# Tuning an antibody against a molybdopterin synthase sulfur carrier subunit

The starting design is an antibody Fv whose heavy chain (HC) and light chain (LC) reach across strands and loops of its target, the molybdopterin synthase sulfur carrier subunit. All structures and binding effects here are computed, not measured.

Target sequence: MNVLQITLLFFASVRTSLPSEPYSTTVSLPSDPTPYPISLLRQHLIEQVYPGNQEFKQALLKSAWSVDEEMVDESDEQRVMLKGGEIVCPIPPVSGG

Starting design: VH: EVQLVQSGAEVKKPGESLKISCKGSGYGLDVIGIGWVRQMPGKGLEWMGLIFVVNSDTEYSPSFQGQVTISADKSITTAYLQWSSLKASDTAMYYCARLNLKMLGPLDSWGQGTLVTVSS VL: DIVMTQTPLSSPVTLGQPASISCRSSQSLVNNSGRTLLSWLQQRPGQPPRLLIYEASKRFSGVPDRFSGSGAGTDFTLKISRVEAEDVGVYYCMQNLQLPFTFGGGTKVEIK

Here is the predicted structure of the unmutated complex.
Amino acid sequence: MNVLQITLLFFASVRTSLPSEPYSTTVSLPSDPTPYPISLLRQHLIEQVYPGNQEFKQALLKSAWSVDEEMVDESDEQRVMLKGGEIVCPIPPVSGG
Amino acid sequence: EVQLVQSGAEVKKPGESLKISCKGSGYGLDVIGIGWVRQMPGKGLEWMGLIFVVNSDTEYSPSFQGQVTISADKSITTAYLQWSSLKASDTAMYYCARLNLKMLGPLDSWGQGTLVTVSS
Amino acid sequence: DIVMTQTPLSSPVTLGQPASISCRSSQSLVNNSGRTLLSWLQQRPGQPPRLLIYEASKRFSGVPDRFSGSGAGTDFTLKISRVEAEDVGVYYCMQNLQLPFTFGGGTKVEIK
Repeated sequence: MNVLQITLLFFASVRTSLPSEPYSTTVSLPSDPTPYPISLLRQHLIEQVYPGNQEFKQALLKSAWSVDEEMVDESDEQRVMLKGGEIVCPIPPVSGG
Repeated sequence: EVQLVQSGAEVKKPGESLKISCKGSGYGLDVIGIGWVRQMPGKGLEWMGLIFVVNSDTEYSPSFQGQVTISADKSITTAYLQWSSLKASDTAMYYCARLNLKMLGPLDSWGQGTLVTVSS
Repeated sequence: DIVMTQTPLSSPVTLGQPASISCRSSQSLVNNSGRTLLSWLQQRPGQPPRLLIYEASKRFSGVPDRFSGSGAGTDFTLKISRVEAEDVGVYYCMQNLQLPFTFGGGTKVEIK
């Protein structure tokens, strides 16, 4: 029962893609692998936490991650490990920009 | 520590446009969420909406949707609040404030405020 | 929207005496990990608001220990153990559990 948890913050287009439009939610991380690389988080959210939501899937697949208010470089996602307690926010790209 | 500096006070007539600014500096600016708060003379605080400066994602309070435009310029870490046509009822103090995401969103740094006066 | 109701509207206090401010939310402010997303702000005359308390009871950096927050669920209290002249101002509770964020109507603390 030592399940690590993180907090997701949703804003703007990512938030409105979800039926309840949540600002924040706590998500339990899968216990395998341990430690949990952030590179696996999109698939977990799309498939296990919010299954069947194409709008959310499309928004999340386009988004970078921020962890504790710092952007995660796309090339580092396999090396950034979630230990529990992190504040994670998907950051969509600037549209048309 | 994040510091927010707002543009100076404005005196306008009804029907004129206006854009006021909130420039951020200091630590933790990689992902910065800026909220806008209105305080009408002698009244309390009202949430207007927010923007993430990094990608210009915005959210409006329903009461302000369609009434103002919130925007940002990432290159200078600046958020904006603007009106296309001011009304006398827009007379108020406008604050920007930073959402501290590490603490799940309290407003831990505030600009000094921009007084907007709209009168005939 | 979550409605935040503050009482009293005005709290005249003798210097050195305690003050107590109440805030009630229209629904629980506890998130699904058990954290309570309620903040207290102070606005001194002519100044912007400043954060005093977050998560109902945690003092923000630089806030004197005479300020304390308590409460859970829907009922919250800010206490000033010994009011000083610099504590004059308006105090607001604010929920940051869900958007749009909402504020209480404010409580004016003044010296009598």

Numbering is sequential along each chain and follows no antibody scheme. HC Asp30, Val31, Arg98, Leu101 and Lys102 gather around the target's acidic loop, Asp68 to Met71. HC Leu50 and Phe52 rest against target Phe11, and HC Glu59 pairs with target Arg15. LC Asn32 and Ser33 meet the target strand bearing Thr26, while both chains touch target Tyr23.

Each variant is built on the best design so far, called the parent, and compared with it.

## 1. HC N100D + K102R

Does HC N100D + K102R tend to improve or spoil binding? It is predicted to spoil it, so the parent stays.

HC Asn100 only grazes target Glu69, and aspartate puts a negative charge beside that acid. HC Lys102 lies against target Asp68 and Glu69, whereas arginine makes only glancing contact. HC Leu104 also loses its packing with target Ile87. Charge repulsion and poorer fit could each contribute.

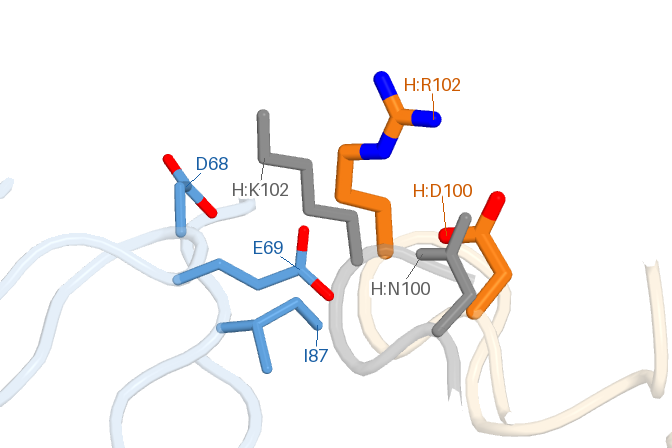
HC N100D + K102R near target Asp68, Glu69 and Ile87, with old side chains gray, new ones orange and target residues blue. Each close-up shows one of several predicted models, with close polar atoms joined by dashes; the description keeps to bonds found in a majority of the models.

## 2. LC N31D

Would LC N31D help or hurt the interaction? The prediction is that it helps, and this variant becomes the parent.

Neither asparagine nor aspartate holds a steady target contact here. Nearby LC Arg35, however, gains hydrogen bonds to target Thr7 and Thr26. The new negative charge may act indirectly, by orienting that arginine or its loop.

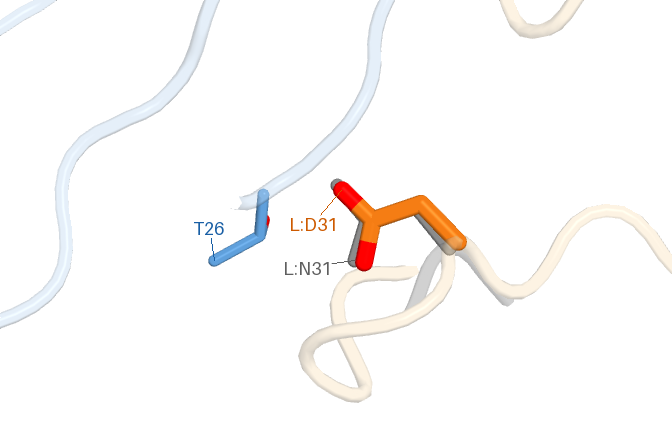
LC N31D, shown with target Thr26.

## 3. HC L50V + LC S33H

Should we worry that HC L50V + LC S33H might wreck binding? Yes, binding is predicted to worsen sharply, and both edits are dropped.

Valine is shorter than leucine, and HC Val50 no longer holds on to target Phe11. LC His33 trades serine's hydrogen bond to target Thr26 for one to Gln5, while touching both residues. Lost hydrophobic cover on Phe11 is a plausible cost, though the edits are not tested apart.

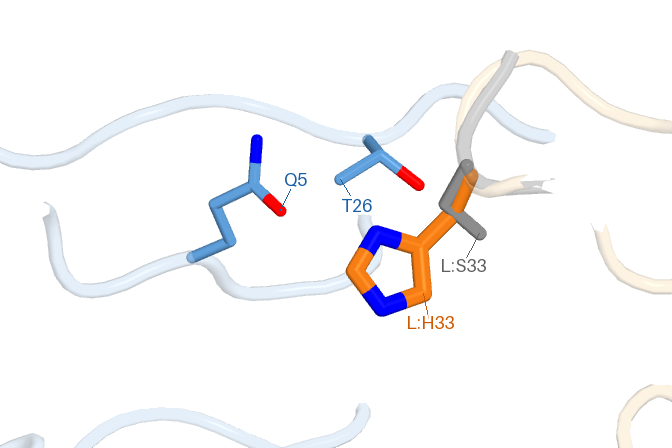
LC S33H beside target Gln5 and Thr26.

## 4. LC N32D + L97Y

Does LC N32D + L97Y make this a better binder? It is predicted to, and both edits carry forward.

LC Asp32 keeps asparagine's hydrogen bonds to target Thr25 and the Thr26 backbone. It also bonds to the Thr26 side chain, which LC Arg35 releases. Where LC Leu97 only brushes target Tyr23, the larger tyrosine settles against Pro22. Either the added bond or the added packing could account for the gain.

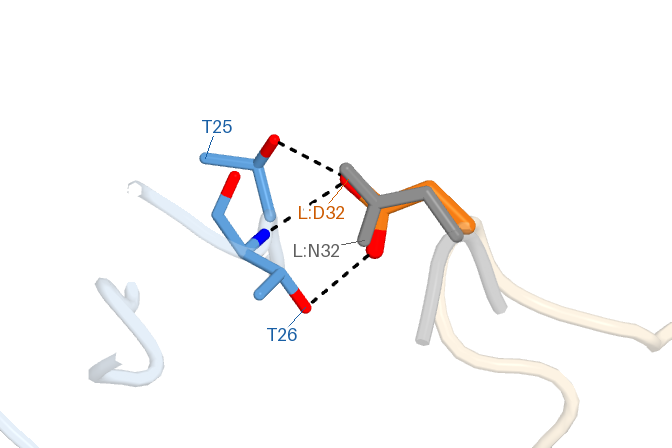
LC N32D beside target Thr25 and Thr26.

## 5. HC L101M + LC S33N

Is binding preserved in the HC L101M + LC S33N variant? No, predicted binding is greatly reduced, and the parent stands.

HC Met101 still touches target Leu9 and Phe11 and reaches Cys89, but loses leucine's packing and backbone hydrogen bond with Glu69. HC Asp30 loosens from the same acidic loop, and HC Asn55 leaves target Ile91. LC Asn33 gains packing and a hydrogen bond at target Thr26, which serine hardly reaches in this parent. The disturbed HC contacts therefore look the likelier cause.

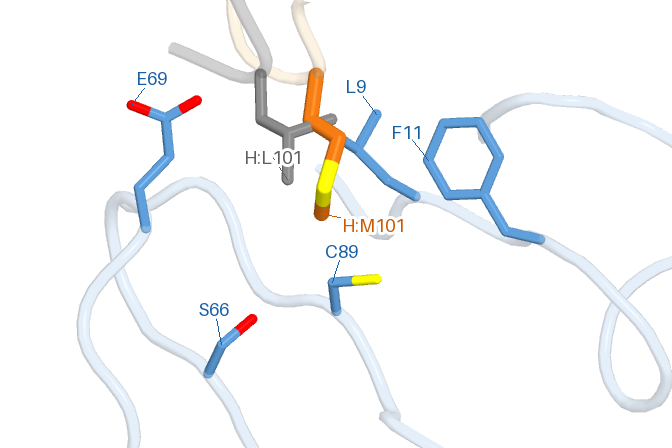
HC L101M among target Leu9, Phe11, Ser66, Glu69 and Cys89.

## 6. HC D30T

Is HC D30T likely to improve binding or spoil it? The computed effect is to spoil it, so aspartate stays.

HC Asp30 lies against target Glu70 and Met71 and hydrogen-bonds to the Met71 backbone. Threonine merely skims this loop. An acid can thus suit an acidic region, probably because its carboxylate accepts a bond from the backbone.

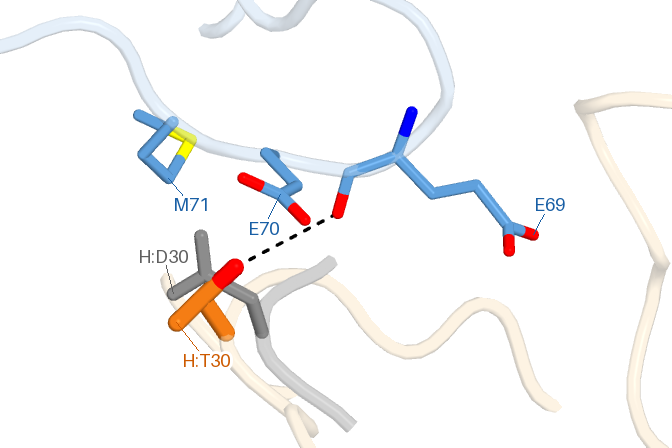
HC D30T beside target Glu69, Glu70 and Met71.

## 7. LC N96S + Y97G

Would LC N96S + Y97G help or hurt? It is expected to hurt badly, and neither edit is kept.

LC Ser96 lacks the backbone hydrogen bond that Asn96 makes to target Tyr23, and glycine removes the ring resting on target Pro22. HC Leu104 loses its own backbone bond to Tyr23 too. Smaller, more flexible residues may let the binder's loops shift out of position.

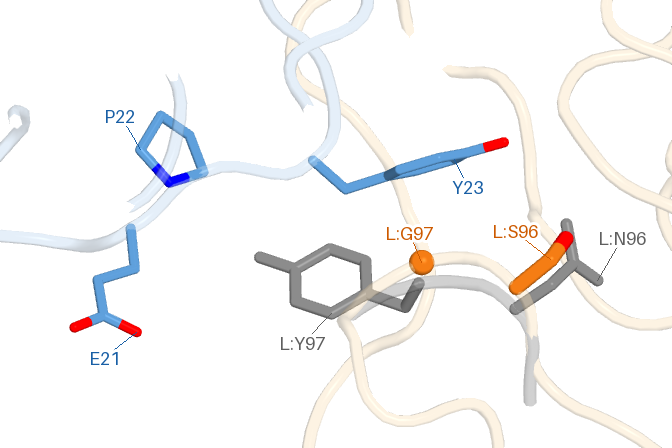
LC N96S + Y97G near target Glu21, Pro22 and Tyr23.

## 8. HC F52M + LC S33N

Is there reason to fear that HC F52M + LC S33N wrecks binding? No, it is predicted to enhance it greatly, and this is the new parent.

HC Met52 covers target Phe11, as phenylalanine does, and LC Asn33 turns serine's faint touch on target Thr26 into real packing. New contacts also join HC Val31 to target Ser66, HC Val54 to target Ile91, and HC Leu104 to target Leu9.

Flexible methionine may let the HC seat more closely than a rigid ring allows. Still, neither edit is tested alone, and variant 5 shows only that LC S33N does not guarantee a gain.

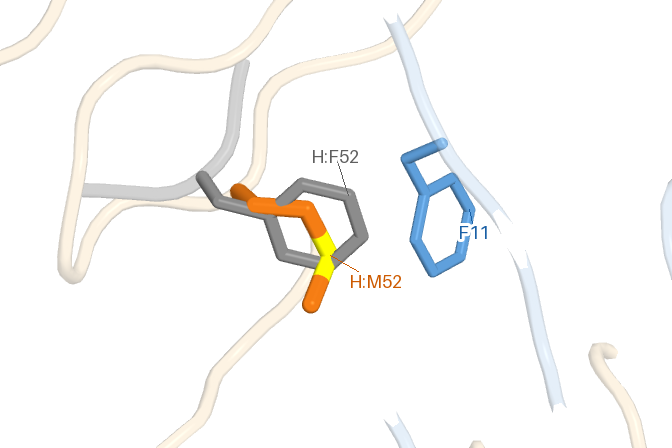
HC F52M beside target Phe11.

## 9. HC K102I + LC D32Y

Does HC K102I + LC D32Y make a better binder? No, it is predicted to make a far worse one, so the parent remains.

Isoleucine removes HC Lys102's positive charge beside target Asp68 and Glu69. Tyrosine puts a bulky ring where LC Asp32 hydrogen-bonds to target Thr26. Both could be costly, but the variant cannot be placed reliably on the target, so its contacts are unknown.

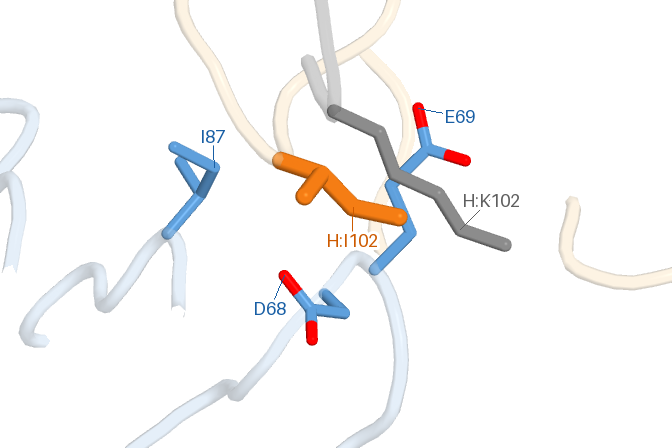
HC K102I laid onto the parent's pose, near target Asp68, Glu69 and Ile87.

## 10. HC E59F + LC F101V

Does binding hold up with HC E59F + LC F101V? No, modelled binding falls steeply, and the edits are discarded.

HC Glu59 forms a salt bridge with target Arg15 and a hydrogen bond to the Ala12 backbone, and a phenyl ring can do neither. LC Val101 loses phenylalanine's contact with target Tyr23. HC Val31 and Val54 also shed packing, and new contacts at HC Leu101 and LC Asn33 apparently fail to compensate.

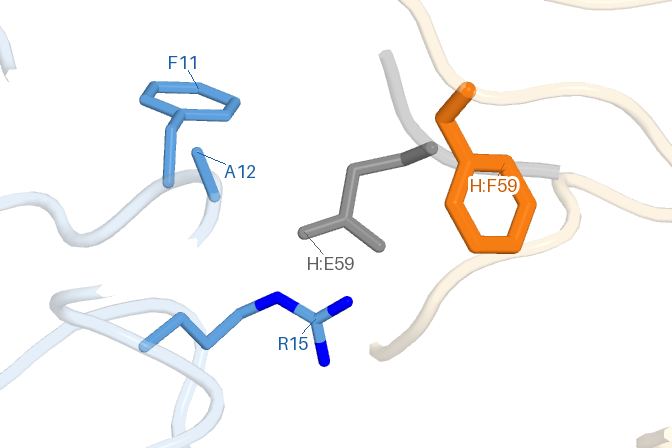
HC E59F near target Phe11, Ala12 and Arg15.

## 11. HC R98S + LC R35K

Will HC R98S + LC R35K tend to improve or spoil binding? It is computed to spoil it severely, so both arginines stay.

In the parent, HC Arg98 forms a salt bridge with target Glu69, and LC Arg35 hydrogen-bonds to target Thr7. Serine has no charge, while lysine keeps the charge but changes the reach and bonding geometry. The variant's placement is too uncertain to show which matters more.

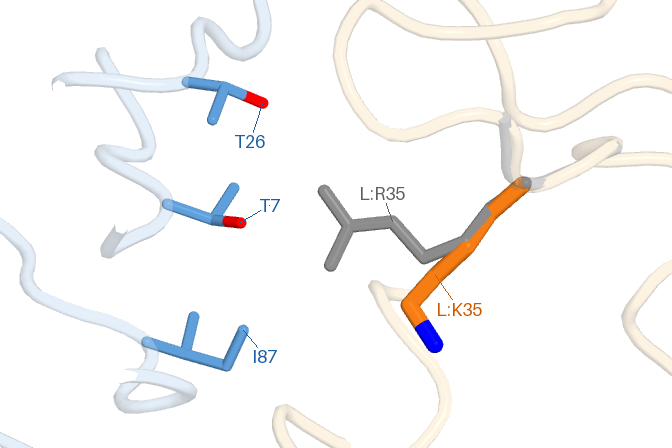
LC R35K laid onto the parent's pose, near target Thr7, Thr26 and Ile87.

## 12. HC L104P

Would HC L104P help or hurt the interaction? It is predicted to hurt a great deal and is not kept.

HC Leu104 nestles against target Thr7, Leu9 and Ile87, with its backbone hydrogen-bonded to target Tyr23. Proline only grazes this patch and loses the bond, plausibly because its ring constrains the backbone and leaves no amide hydrogen. LC Asp32 also comes away from target Thr26.

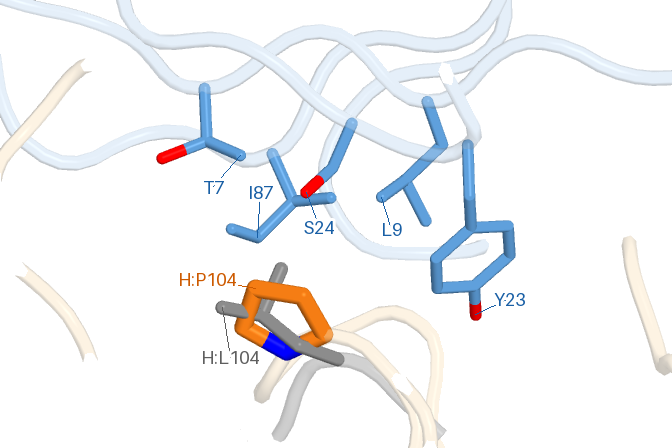
HC L104P among target Thr7, Leu9, Tyr23, Ser24 and Ile87.

## 13. HC D30Y + LC R35S

Should we be concerned for binding with HC D30Y + LC R35S? Yes, it is expected to become much weaker, and the parent is retained.

HC Tyr30 still touches target Met71, but gives up aspartate's bond to that backbone and its contact with Glu70. LC Ser35 loses arginine's hydrogen bond to target Thr7, and packing thins at HC Val31 and Val54. This fits the preference for aspartate in variant 6, although either edit may contribute.

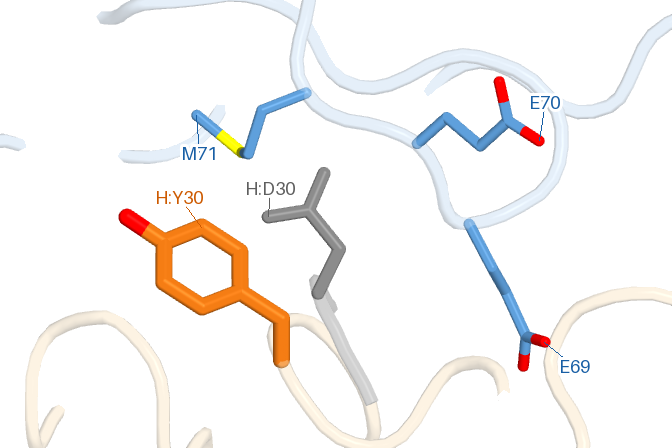
HC D30Y beside target Glu69, Glu70 and Met71.

## 14. HC L104I

Does HC L104I make this a better binder? No, it is predicted to be about the same, so leucine stays.

Isoleucine keeps the backbone bond to target Tyr23 and the contact with Ile87, and leans on Tyr23 instead of Thr7 and Leu9. Set beside proline, this suggests that the packing can vary if a hydrophobic side chain and the backbone bond remain.

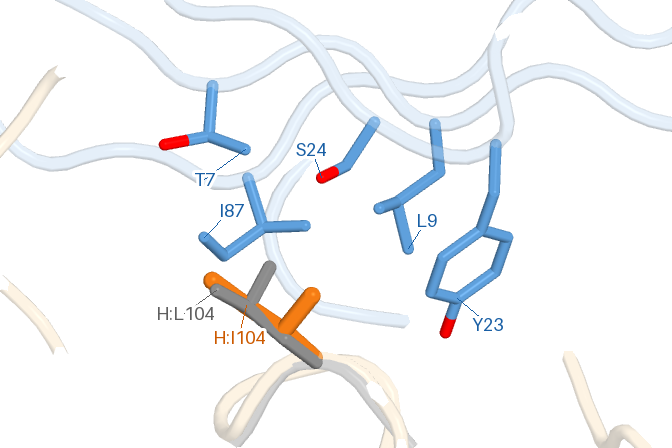
HC L104I among target Thr7, Leu9, Tyr23, Ser24 and Ile87.

## 15. HC N55V + T58R

Is binding preserved with HC N55V + T58R? No, computed binding drops far below the parent's, and the edits are left behind.

HC Asn55 touches target Ile91 and hydrogen-bonds to the Pro92 backbone. Valine has no polar side chain and lies against target Phe11 instead, while HC Leu50 and Val54 lose their packing on target Phe11 and Ile91, respectively. HC Thr58 just brushes target Ala12, and arginine finds no lasting partner. The lost polar anchor may matter most, but that edit is not isolated.

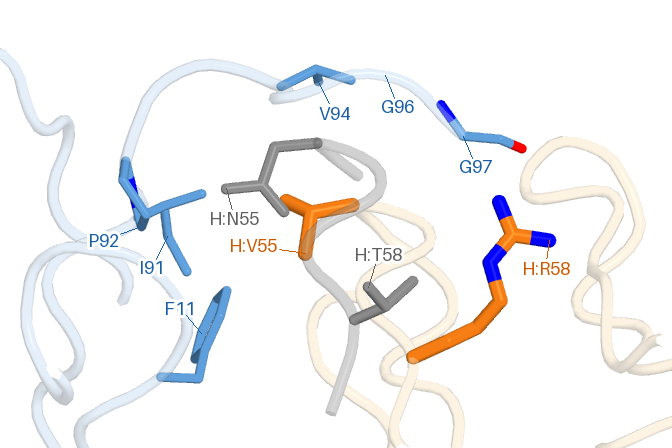
HC N55V + T58R near target Phe11, Ile91, Pro92 and Val94.

## The resulting design

The best design is variant 8, which carries HC F52M with LC N31D + N32D + S33N + L97Y. It is predicted to bind far better than the start, with a confidently modelled interface.

Final design: VH: EVQLVQSGAEVKKPGESLKISCKGSGYGLDVIGIGWVRQMPGKGLEWMGLIMVVNSDTEYSPSFQGQVTISADKSITTAYLQWSSLKASDTAMYYCARLNLKMLGPLDSWGQGTLVTVSS VL: DIVMTQTPLSSPVTLGQPASISCRSSQSLVDDNGRTLLSWLQQRPGQPPRLLIYEASKRFSGVPDRFSGSGAGTDFTLKISRVEAEDVGVYYCMQNYQLPFTFGGGTKVEIK

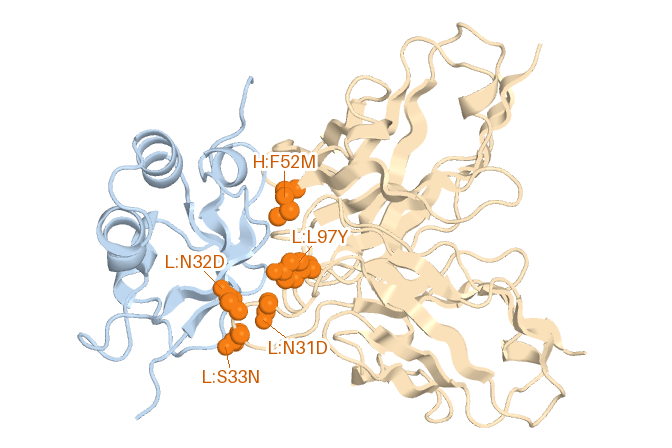
The whole final complex, with the target pale blue, the binder pale orange and side chains that differ from the start as orange spheres.

## What this target wants

At the target's acidic loop, the predictions favor positive HC Arg98 and Lys102, backbone bonds from HC Val31 and Leu101, and HC Asp30 bonded to the target's Met71 backbone. They favor hydrophobic HC Leu50 and Met52 over target Phe11, and leucine or isoleucine at HC position 104 beside target Ile87. Polar anchors flank this patch: HC Glu59 at target Arg15, and HC Asn55 at the target's Pro92 backbone.

On the LC, the favored set is Asp32, Asn33 and Arg35 facing target Thr26 and Thr7, with LC Asp31 in apparent support. Aromatic LC Tyr97 and Phe101 suit the region around target Pro22 and Tyr23.

Many of these preferences come from paired edits and are tentative for any single position. Taken together, the predictions argue against an added acid beside target Glu69, smaller side chains on target Phe11 or Tyr23, proline or glycine at the loop positions tested, and replacing polar anchors with side chains that cannot make their bonds.